An arginine on one of the target's helices stood out at the binding site, placing a positive charge beside a nonpolar patch of methionine, leucine and phenylalanine. The target was a ribosomal protein L7Ae/L30e/S12e/Gadd45 domain-containing protein from Synergistota, and the starting design was a helical minibinder of 66 residues. All structures and changes in binding described here were predicted by computation, and none was measured.

Target sequence: MMVAAAESLLSMVGLAKRAGVLQIGQDKIKSQLAQGESLLILFAEGAESSFYRSLVKGRYAEKCTIRVLGGISGTDLSAAVGSGNVKVVALPLRSGFAASVSKLLAEGGIEFE

Starting binder sequence: MSDLEILLEAYEGFLKYLREEFRDSEGRERRRRKEREFEKDFKKYFPDRWEEFQRELRRRRRRRRR

The two are predicted to dock like this:
Amino acid sequence: MMVAAAESLLSMVGLAKRAGVLQIGQDKIKSQLAQGESLLILFAEGAESSFYRSLVKGRYAEKCTIRVLGGISGTDLSAAVGSGNVKVVALPLRSGFAASVSKLLAEGGIEFE
Amino acid sequence: MSDLEILLEAYEGFLKYLREEFRDSEGRERRRRKEREFEKDFKKYFPDRWEEFQRELRRRRRRRRR
């Protein structure tokens, strides 16, 4: 049974996309980081890649929050976004959605450091 | 904290974000449009919380307009 926080998280991701603040995919996120944005970056579980490793080991680790979504697959994330093959999304820390998503992650126990 | 409070925080934070992103002379109409779209989309994504969300928004709006 999926944890209720995971369902709320996925719905919040969908709402953030509709609101126009969700950054979808590695290329878009890299562009936002290059522009100096601070982001909450969310990887689907099992999608930890060289991009993930570069973020957590690099200079962005201090400016961004990077989380892996325990129990949420790339298939789940893709469905929430309405696009195929989505493995990572991000929210600007100043968007209001990032704080709420962080609370859902903490309360639901679905985040990894 | 309840899911409703988390959702209200997202809404209030989004409104603040909109005020910062659309500060120009024509930004008020763009902000109101996005605010209405958010409320419409909220019902789609959180139908079980929609009535409570609307009730709380009306209560908070009354207190701010005093």

On the binder's first helix, Ile6 rested against target Ser100, Lys103 and Leu104, Phe14 against target Ala19, Val21 and Phe97, and Tyr17 against target Val21, Arg94 and Ser95. Binder Phe38 and Tyr45 on the second helix, with Phe46 in the following loop, gathered around target Leu15. Binder Glu9, Glu21 and Asp41 formed salt bridges with target Lys103, Arg94 and Arg18, respectively, the last being the arginine beside the patch.

## Candidate 1

Ile6→Leu/Phe14→Tyr, both on the first helix, was computed to be favorable and became the running best. Leu6 kept isoleucine's contacts with target Ser100, Lys103 and Leu104. Tyr14 preserved the ring's packing and added a hydrogen bond to the backbone of target Ala19. Its hydroxyl offered a plausible reason for the gain, although neither mutation was tested alone.

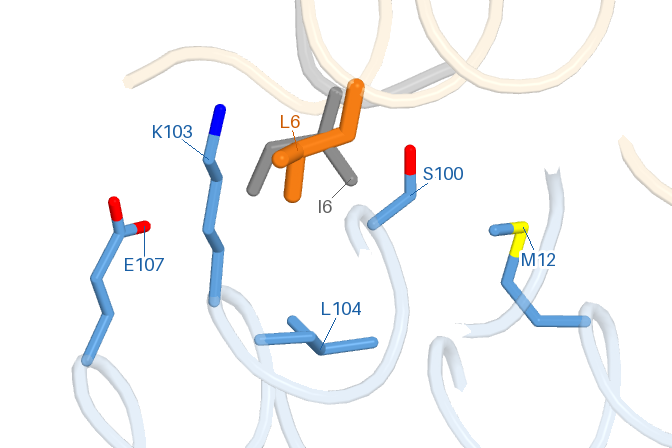
Ile6→Leu near target Ser100, Lys103 and Leu104, with the old side chain in gray, the new one in orange and target residues in blue. The close-ups each come from a single predicted structure, whose polar contacts are dashed; the discussion ignores those that don't recur across predictions.

## Candidate 2

Met1→Arg/Leu7→Ile/Tyr45→Leu was computed to be neutral, leaving the running best unchanged. At the binder's N-terminus, a backbone hydrogen bond to target Glu107 disappeared, and Arg1 approached the like charge of target Lys103. Leu45 only grazed target Leu15 and Arg18, where tyrosine had packed. Ile7 reached target Leu15 as well as Met12, perhaps compensating.

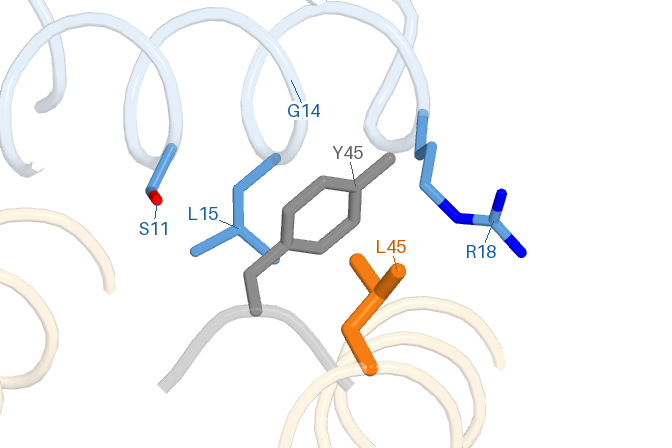
Tyr45→Leu beside target Ser11, Gly14, Leu15 and Arg18.

## Candidate 3

Leu7→Phe/Ala10→Val was computed to be strongly unfavorable and was discarded. The binder could no longer be placed reliably, so no new contacts could be read. Leu7 had touched target Met12, and Ala10 had sat against target Phe97 and Ser100. Larger side chains may have crowded this closely fitting face of the first helix.

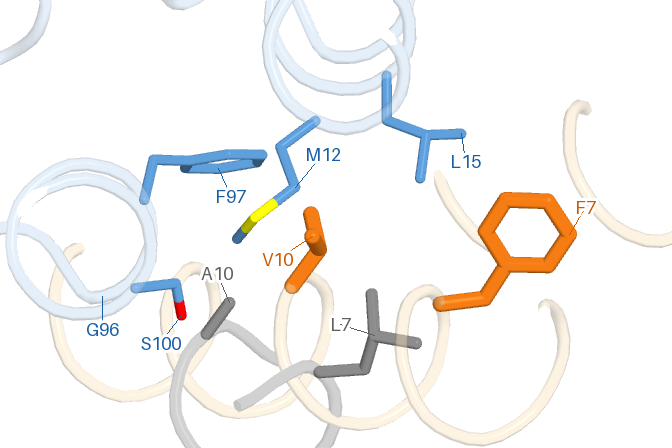
Ala10→Val and Leu7→Phe near target Met12, Leu15, Phe97 and Ser100.

## Candidate 4

For Glu9→Asp/Tyr14→Arg/Tyr17→Gln, the computed effect was strongly unfavorable, and the running best stood. The bound arrangement was uncertain. The mutations removed the rings that had covered target Ala19, Val21, Ser95 and Phe97, and shortened the acid paired with target Lys103. Flexible polar side chains probably replaced that aromatic packing poorly.

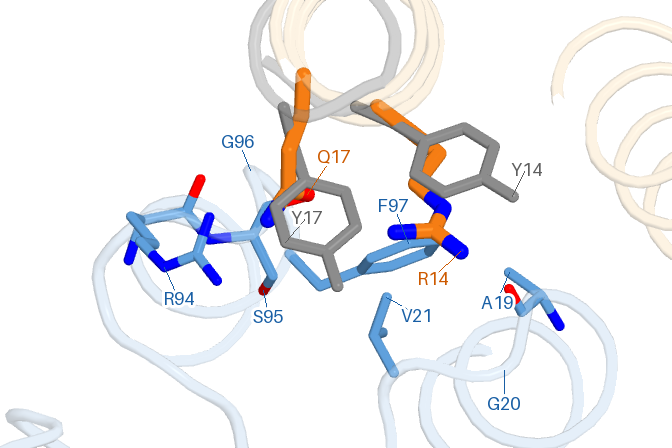
Tyr14→Arg and Tyr17→Gln laid onto the earlier design's pose, near target Ala19, Val21, Arg94 and Phe97.

## Candidate 5

Glu9→Ile/Ala10→Pro/Tyr45→Leu was computed to be highly unfavorable and was dropped, with no dependable model of the complex. Proline was the likeliest cause: it lacks the amide hydrogen that a helix needs, and here it replaced an alanine whose backbone bonded to target Ser100. The acid facing target Lys103 was also removed, so the blame remained an inference.

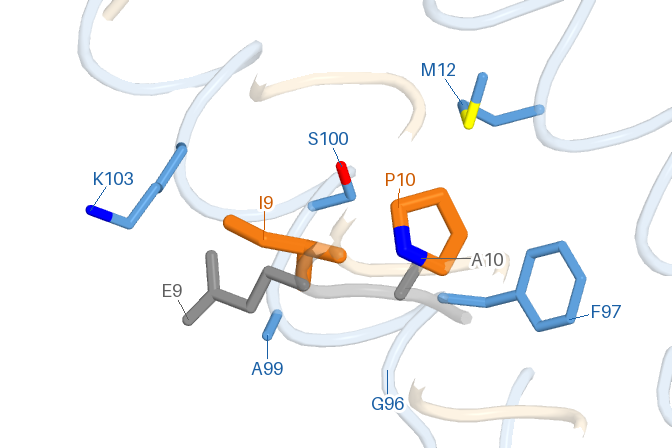
Ala10→Pro and Glu9→Ile near target Phe97, Ser100 and Lys103.

## Candidate 6

Phe42→Val/Lys44→Glu/Arg49→Gln was computed to be strongly favorable, and all three mutations entered the running best. On the second helix, Val42 packed against target Leu15, which phenylalanine had only brushed. Lys44 had lacked a stable partner, whereas Glu44 formed a salt bridge with target Arg18, joining binder Asp41. Position 49, on the third helix, made no lasting contact in either form. The charge reversal and closer packing were both plausible contributors, but could not be separated.

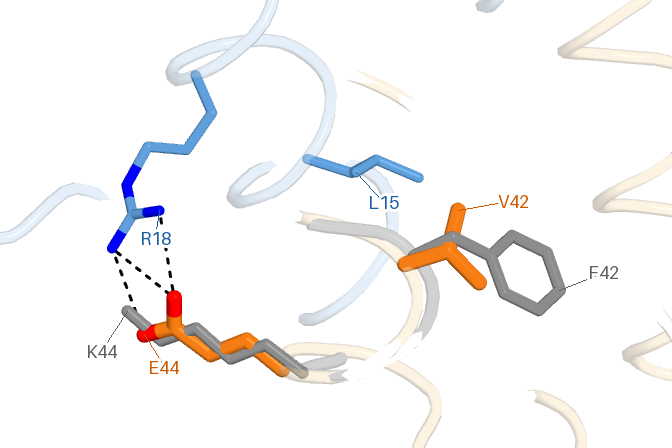
Phe42→Val and Lys44→Glu beside target Leu15 and Arg18.

## Candidate 7

Computed to be neutral, Leu7→Ile/Tyr45→Leu was not carried forward. Position 7 stayed at the margin of target Met12. Leu45 gave up tyrosine's packing and backbone hydrogen bond with target Ser11 but still met target Gly14, Leu15 and Arg18, suggesting that an aliphatic side chain sufficed there.

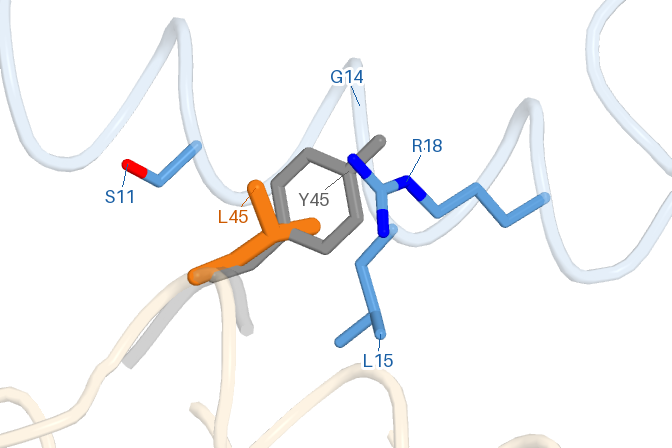
Tyr45→Leu with target Ser11, Gly14, Leu15 and Arg18.

## Candidate 8

Glu26→Gly/Tyr45→Leu made no appreciable computed difference, and the running best was retained. Leu45 again lost target Ser11 while keeping its other neighbors. Position 26, on the second helix, had no persistent target contact before or after, and glycine's tendency to loosen helices carried no evident cost.

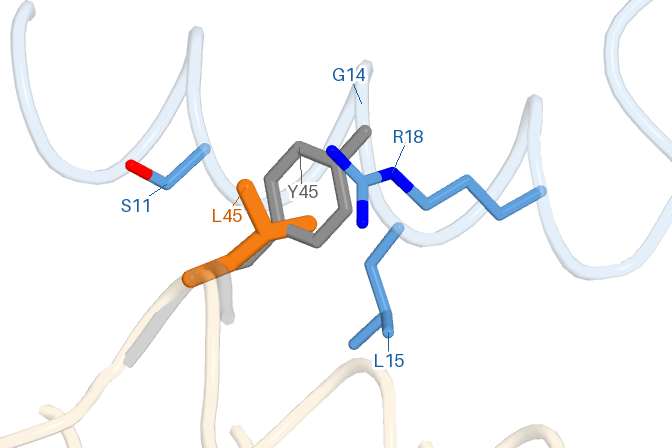
Tyr45→Leu shown with target Ser11, Gly14, Leu15 and Arg18.

## Candidate 9

Leu6→Met/Asp41→Val was computed to be strongly unfavorable and was rejected. Met6 held on to target Leu104 but lost leucine's contacts with target Ser100 and Lys103. Val41 lay against target Leu15 and Arg18 but could not reproduce aspartate's salt bridge to the arginine. Both helices thus lost interactions, and the added nonpolar contact apparently did not make up for them.

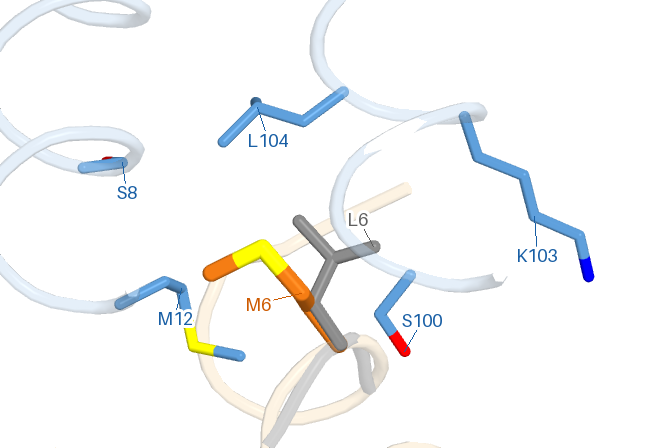
Leu6→Met near target Met12, Ser100, Lys103 and Leu104.

## Candidate 10

A strongly unfavorable change was computed for Leu7→Thr/Glu44→Val/Phe46→Ile, which was set aside. Val44 forfeited the salt bridge with target Arg18. In the loop, Ile46 no longer engaged target Ser11, Met12 and Leu15, and neighboring binder Tyr45 lost contacts too. Thr7 remained peripheral, so the damage probably arose around the end of the second helix.

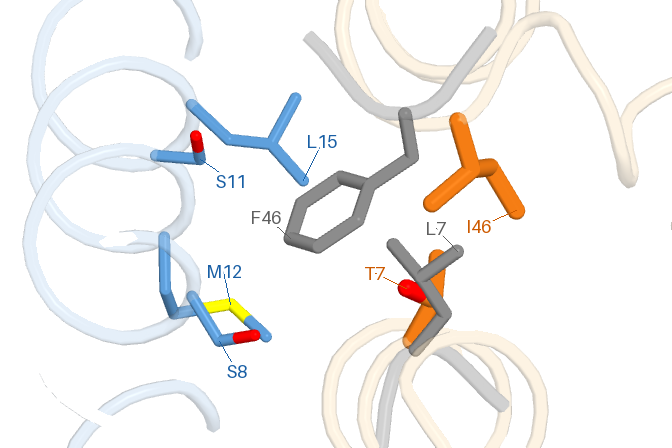
Phe46→Ile and Leu7→Thr near target Ser8, Ser11, Met12 and Leu15.

## Candidate 11

Leu6→Glu/Glu21→Gln/Phe38→Trp was computed to be highly unfavorable and was not kept. Glu6 preserved leucine's contacts but put an acid against nonpolar target Leu104 and close to negatively charged target Glu107. Gln21 could not sustain the salt bridge with target Arg94. Trp38 added target Ala19 to the packing on Leu15 and Phe97. The charge changes offered the simplest explanation, though a cost from the larger ring was not excluded.

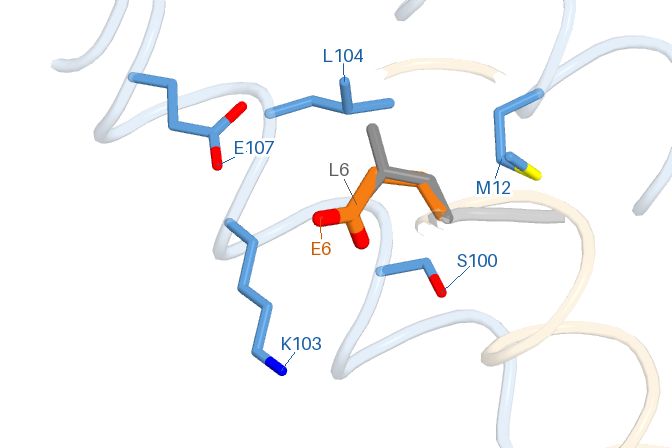
Leu6→Glu near target Ser100, Lys103, Leu104 and Glu107.

## Candidate 12

With Leu6→Lys/Tyr17→Leu/Glu21→Gln, the computed result was strongly unfavorable, and the running best stayed. The binder shifted on the target: Lys6 ended up near the like charge of target Arg18, Leu17 skimmed target Leu104 and Glu107, and Gln21 bonded to target Lys103 instead of pairing with Arg94. Losing a nonpolar anchor and a salt bridge together may have freed the first helix to move.

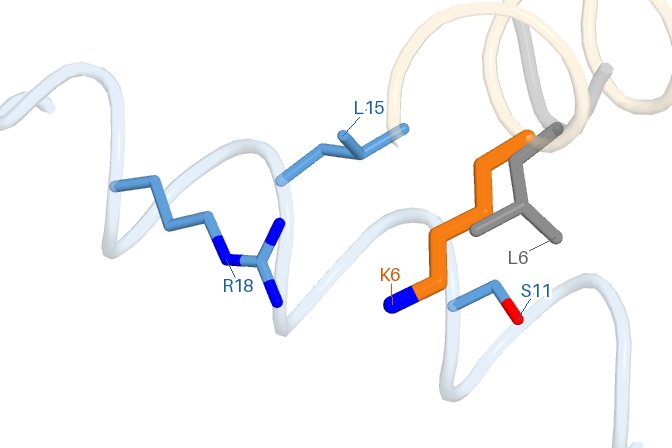
Leu6→Lys near target Ser11, Leu15 and Arg18, with the old binder laid onto the new pose.

## Candidate 13

Glu9→Ile/Tyr45→Leu was computed to be neutral and did not replace the running best. Ile9 exchanged the salt bridge for packing across target Ala99, Ser100 and Lys103, while binder Leu6 lost some packing and Leu45 again let go of target Ser11. Tolerance of this pair strengthened the case against proline in candidate 5, although the parent design differed.

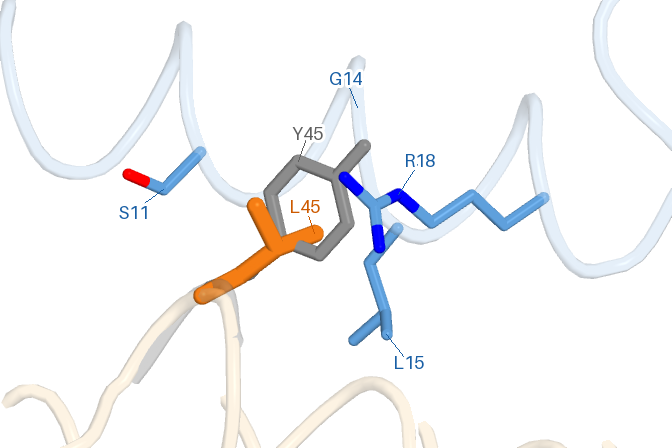
Tyr45→Leu next to target Ser11, Gly14, Leu15 and Arg18.

## Candidate 14

Leu6→Met/Tyr14→His/Asp41→Ala was computed to be unfavorable and was dropped. Packing at position 6 narrowed to target Leu104. The smaller His14 ring touched target Phe97 but no longer reached Ala19, and Ala41 lost the salt bridge with target Arg18. A new bridge from binder Glu20 to target Arg94 apparently fell short of compensating. As in candidate 9, positions 6 and 41 changed together, leaving their separate costs unknown.

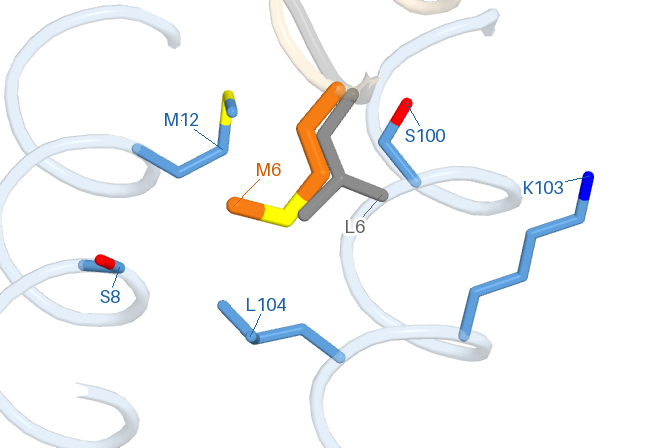
Leu6→Met with target Met12, Ser100, Lys103 and Leu104.

## Candidate 15

The computed effect of Glu9→Ile/Tyr17→Leu was unfavorable, so the running best held. Ile9 traded its salt bridge for packing on target Gly96 and Lys103, and Leu17 scarcely reached target Val21 and Ser95. Binder Tyr14 lost its hydrogen bond to target Ala19, and binder Glu21 its bridge to target Arg94. Because Ile9 had been tolerated in candidate 13, loose packing at position 17 seemed the likelier cause.

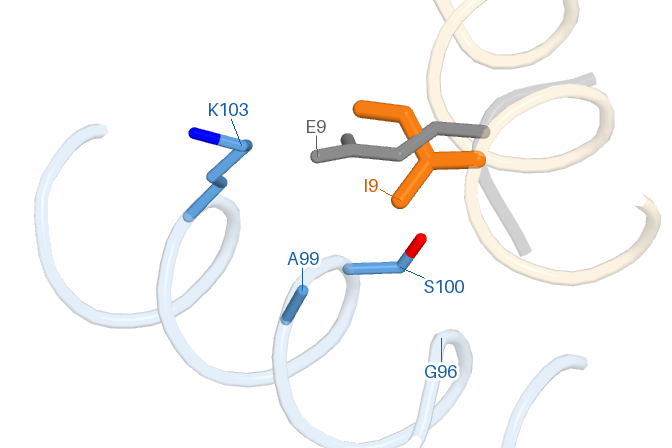
Glu9→Ile near target Gly96, Ala99, Ser100 and Lys103.

## Candidate 16

Met1→Ser/Asp3→Met/Tyr45→Leu was computed to be favorable and became the running best. Ser1 kept the backbone hydrogen bond to target Glu107 but ceased packing against target Lys103. Early in the first helix, Met3 replaced aspartate's hydrogen bond to target Ser8 with nonpolar contact on target Met12. Leu45 again lost target Ser11 and retained Gly14, Leu15 and Arg18. Since Leu45 had appeared in several neutral candidates, the gain probably came from the N-terminal mutations, perhaps through covering the target methionine.

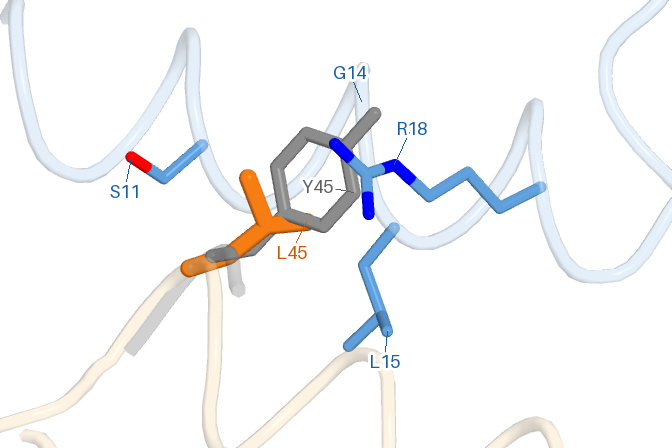
Tyr45→Leu alongside target Ser11, Gly14, Leu15 and Arg18.

## Candidate 17

Leu7→Ile/Arg55→Ala was computed to be neutral and was not adopted. Ile7 lost leucine's already faint contacts with target Met12 and Leu15, and position 55 on the third helix had no stable partner in either form. Little of the interface was therefore involved.

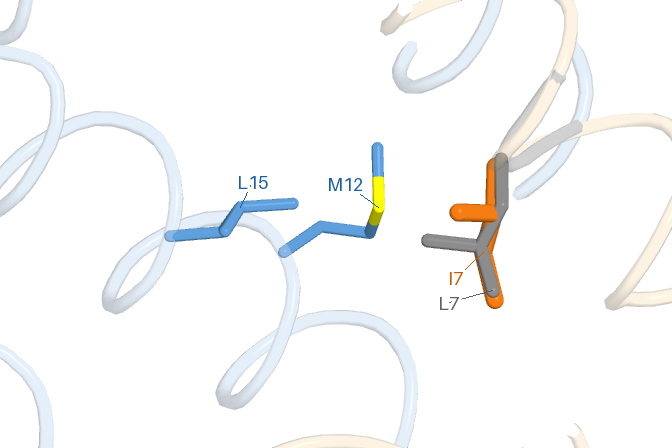
Leu7→Ile near target Met12 and Leu15.

## Candidate 18

Essentially no change was computed for Glu9→Ile/Tyr17→Leu/Glu35→Ile, and the running best remained. Ile9 again gave up its salt bridge, and binder Tyr14 and Glu21 lost the same bonds as in candidate 15. Here, however, Leu17 packed against target Val21 and Ser95, and binder Glu20 took over the bridge to target Arg94, which may explain the milder result. Position 35 made no lasting target contact, so its role was unclear.

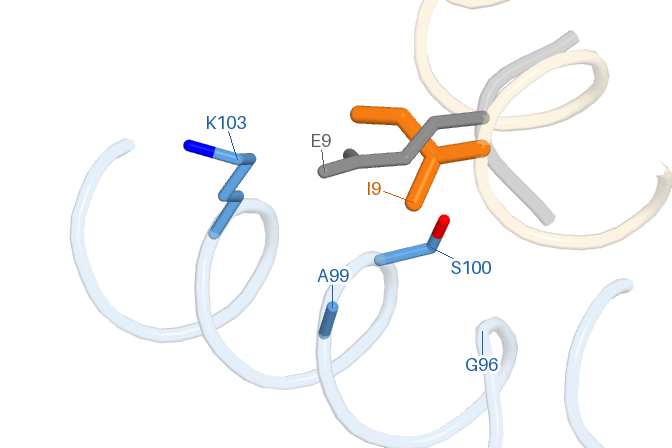
Glu9→Ile with target Gly96, Ala99, Ser100 and Lys103.

## Candidate 19

Trp50→Ala/Arg55→Ala was computed to be neutral and was not carried forward. Neither third-helix position engaged the target steadily before or after, which probably explains why such large side chains could be trimmed without changing predicted binding.

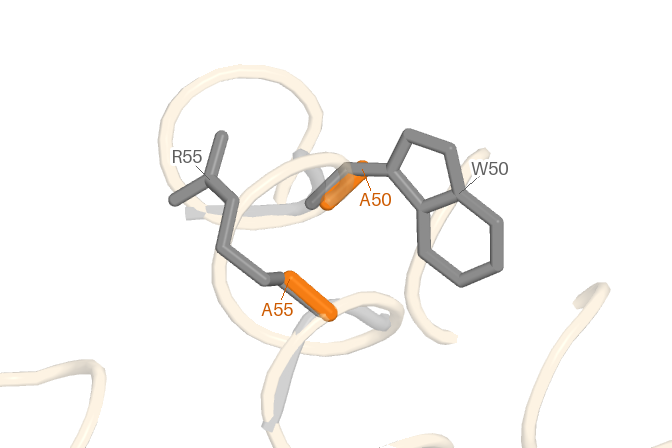
Trp50→Ala and Arg55→Ala, with no target residue close enough to be drawn.

## The final design and the target's preferences

Candidate 16 was the overall best and was computed to be strongly favorable relative to the start. It combined the mutations of candidates 1, 6 and 16: Met1→Ser/Asp3→Met/Ile6→Leu/Phe14→Tyr/Phe42→Val/Lys44→Glu/Tyr45→Leu/Arg49→Gln. Its interface was predicted with confidence.

Final binder sequence: SSMLELLLEAYEGYLKYLREEFRDSEGRERRRRKEREFEKDVKELFPDQWEEFQRELRRRRRRRRR

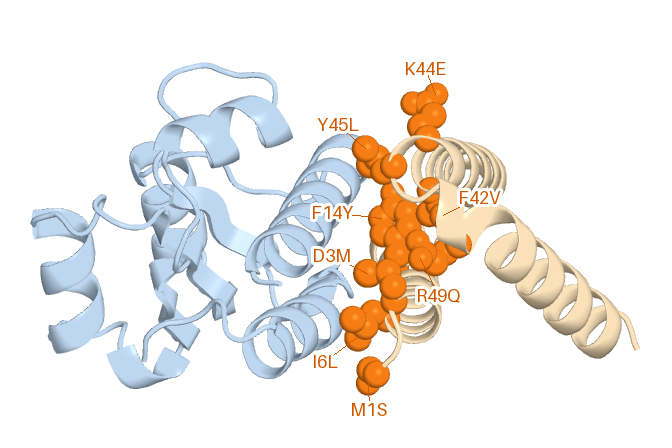
The whole final complex, with the target in pale blue, the binder in pale orange and side chains that differ from the start as orange spheres.

The predictions favored a nonpolar binder face bordered by acids, although every preference was inferred from mutations made in groups. On the first helix, this meant methionine at position 3 against target Met12, leucine at 6 against target Leu104, and a small alanine at 10 beside target Phe97. Tyrosine at 14 supplied both packing and a hydrogen bond to target Ala19, and tyrosine at 17 covered target Val21 more dependably than leucine. Around target Leu15, the favored binder residues were Phe38, Val42 and Phe46, with either leucine or tyrosine at 45.

Among charges, the predictions favored binder Asp41 and Glu44 around target Arg18, and an acid such as binder Glu21 within reach of target Arg94. The salt bridge from binder position 9 appeared replaceable by packing, and the tested third-helix positions were permissive. The changes to avoid, judging from the unfavorable combinations, were a charge or methionine at 6, added bulk at 7 and 10, proline at 10, polar replacements for the tyrosines at 14 and 17, loss of the ring at 46, and removal of either acid facing target Arg18.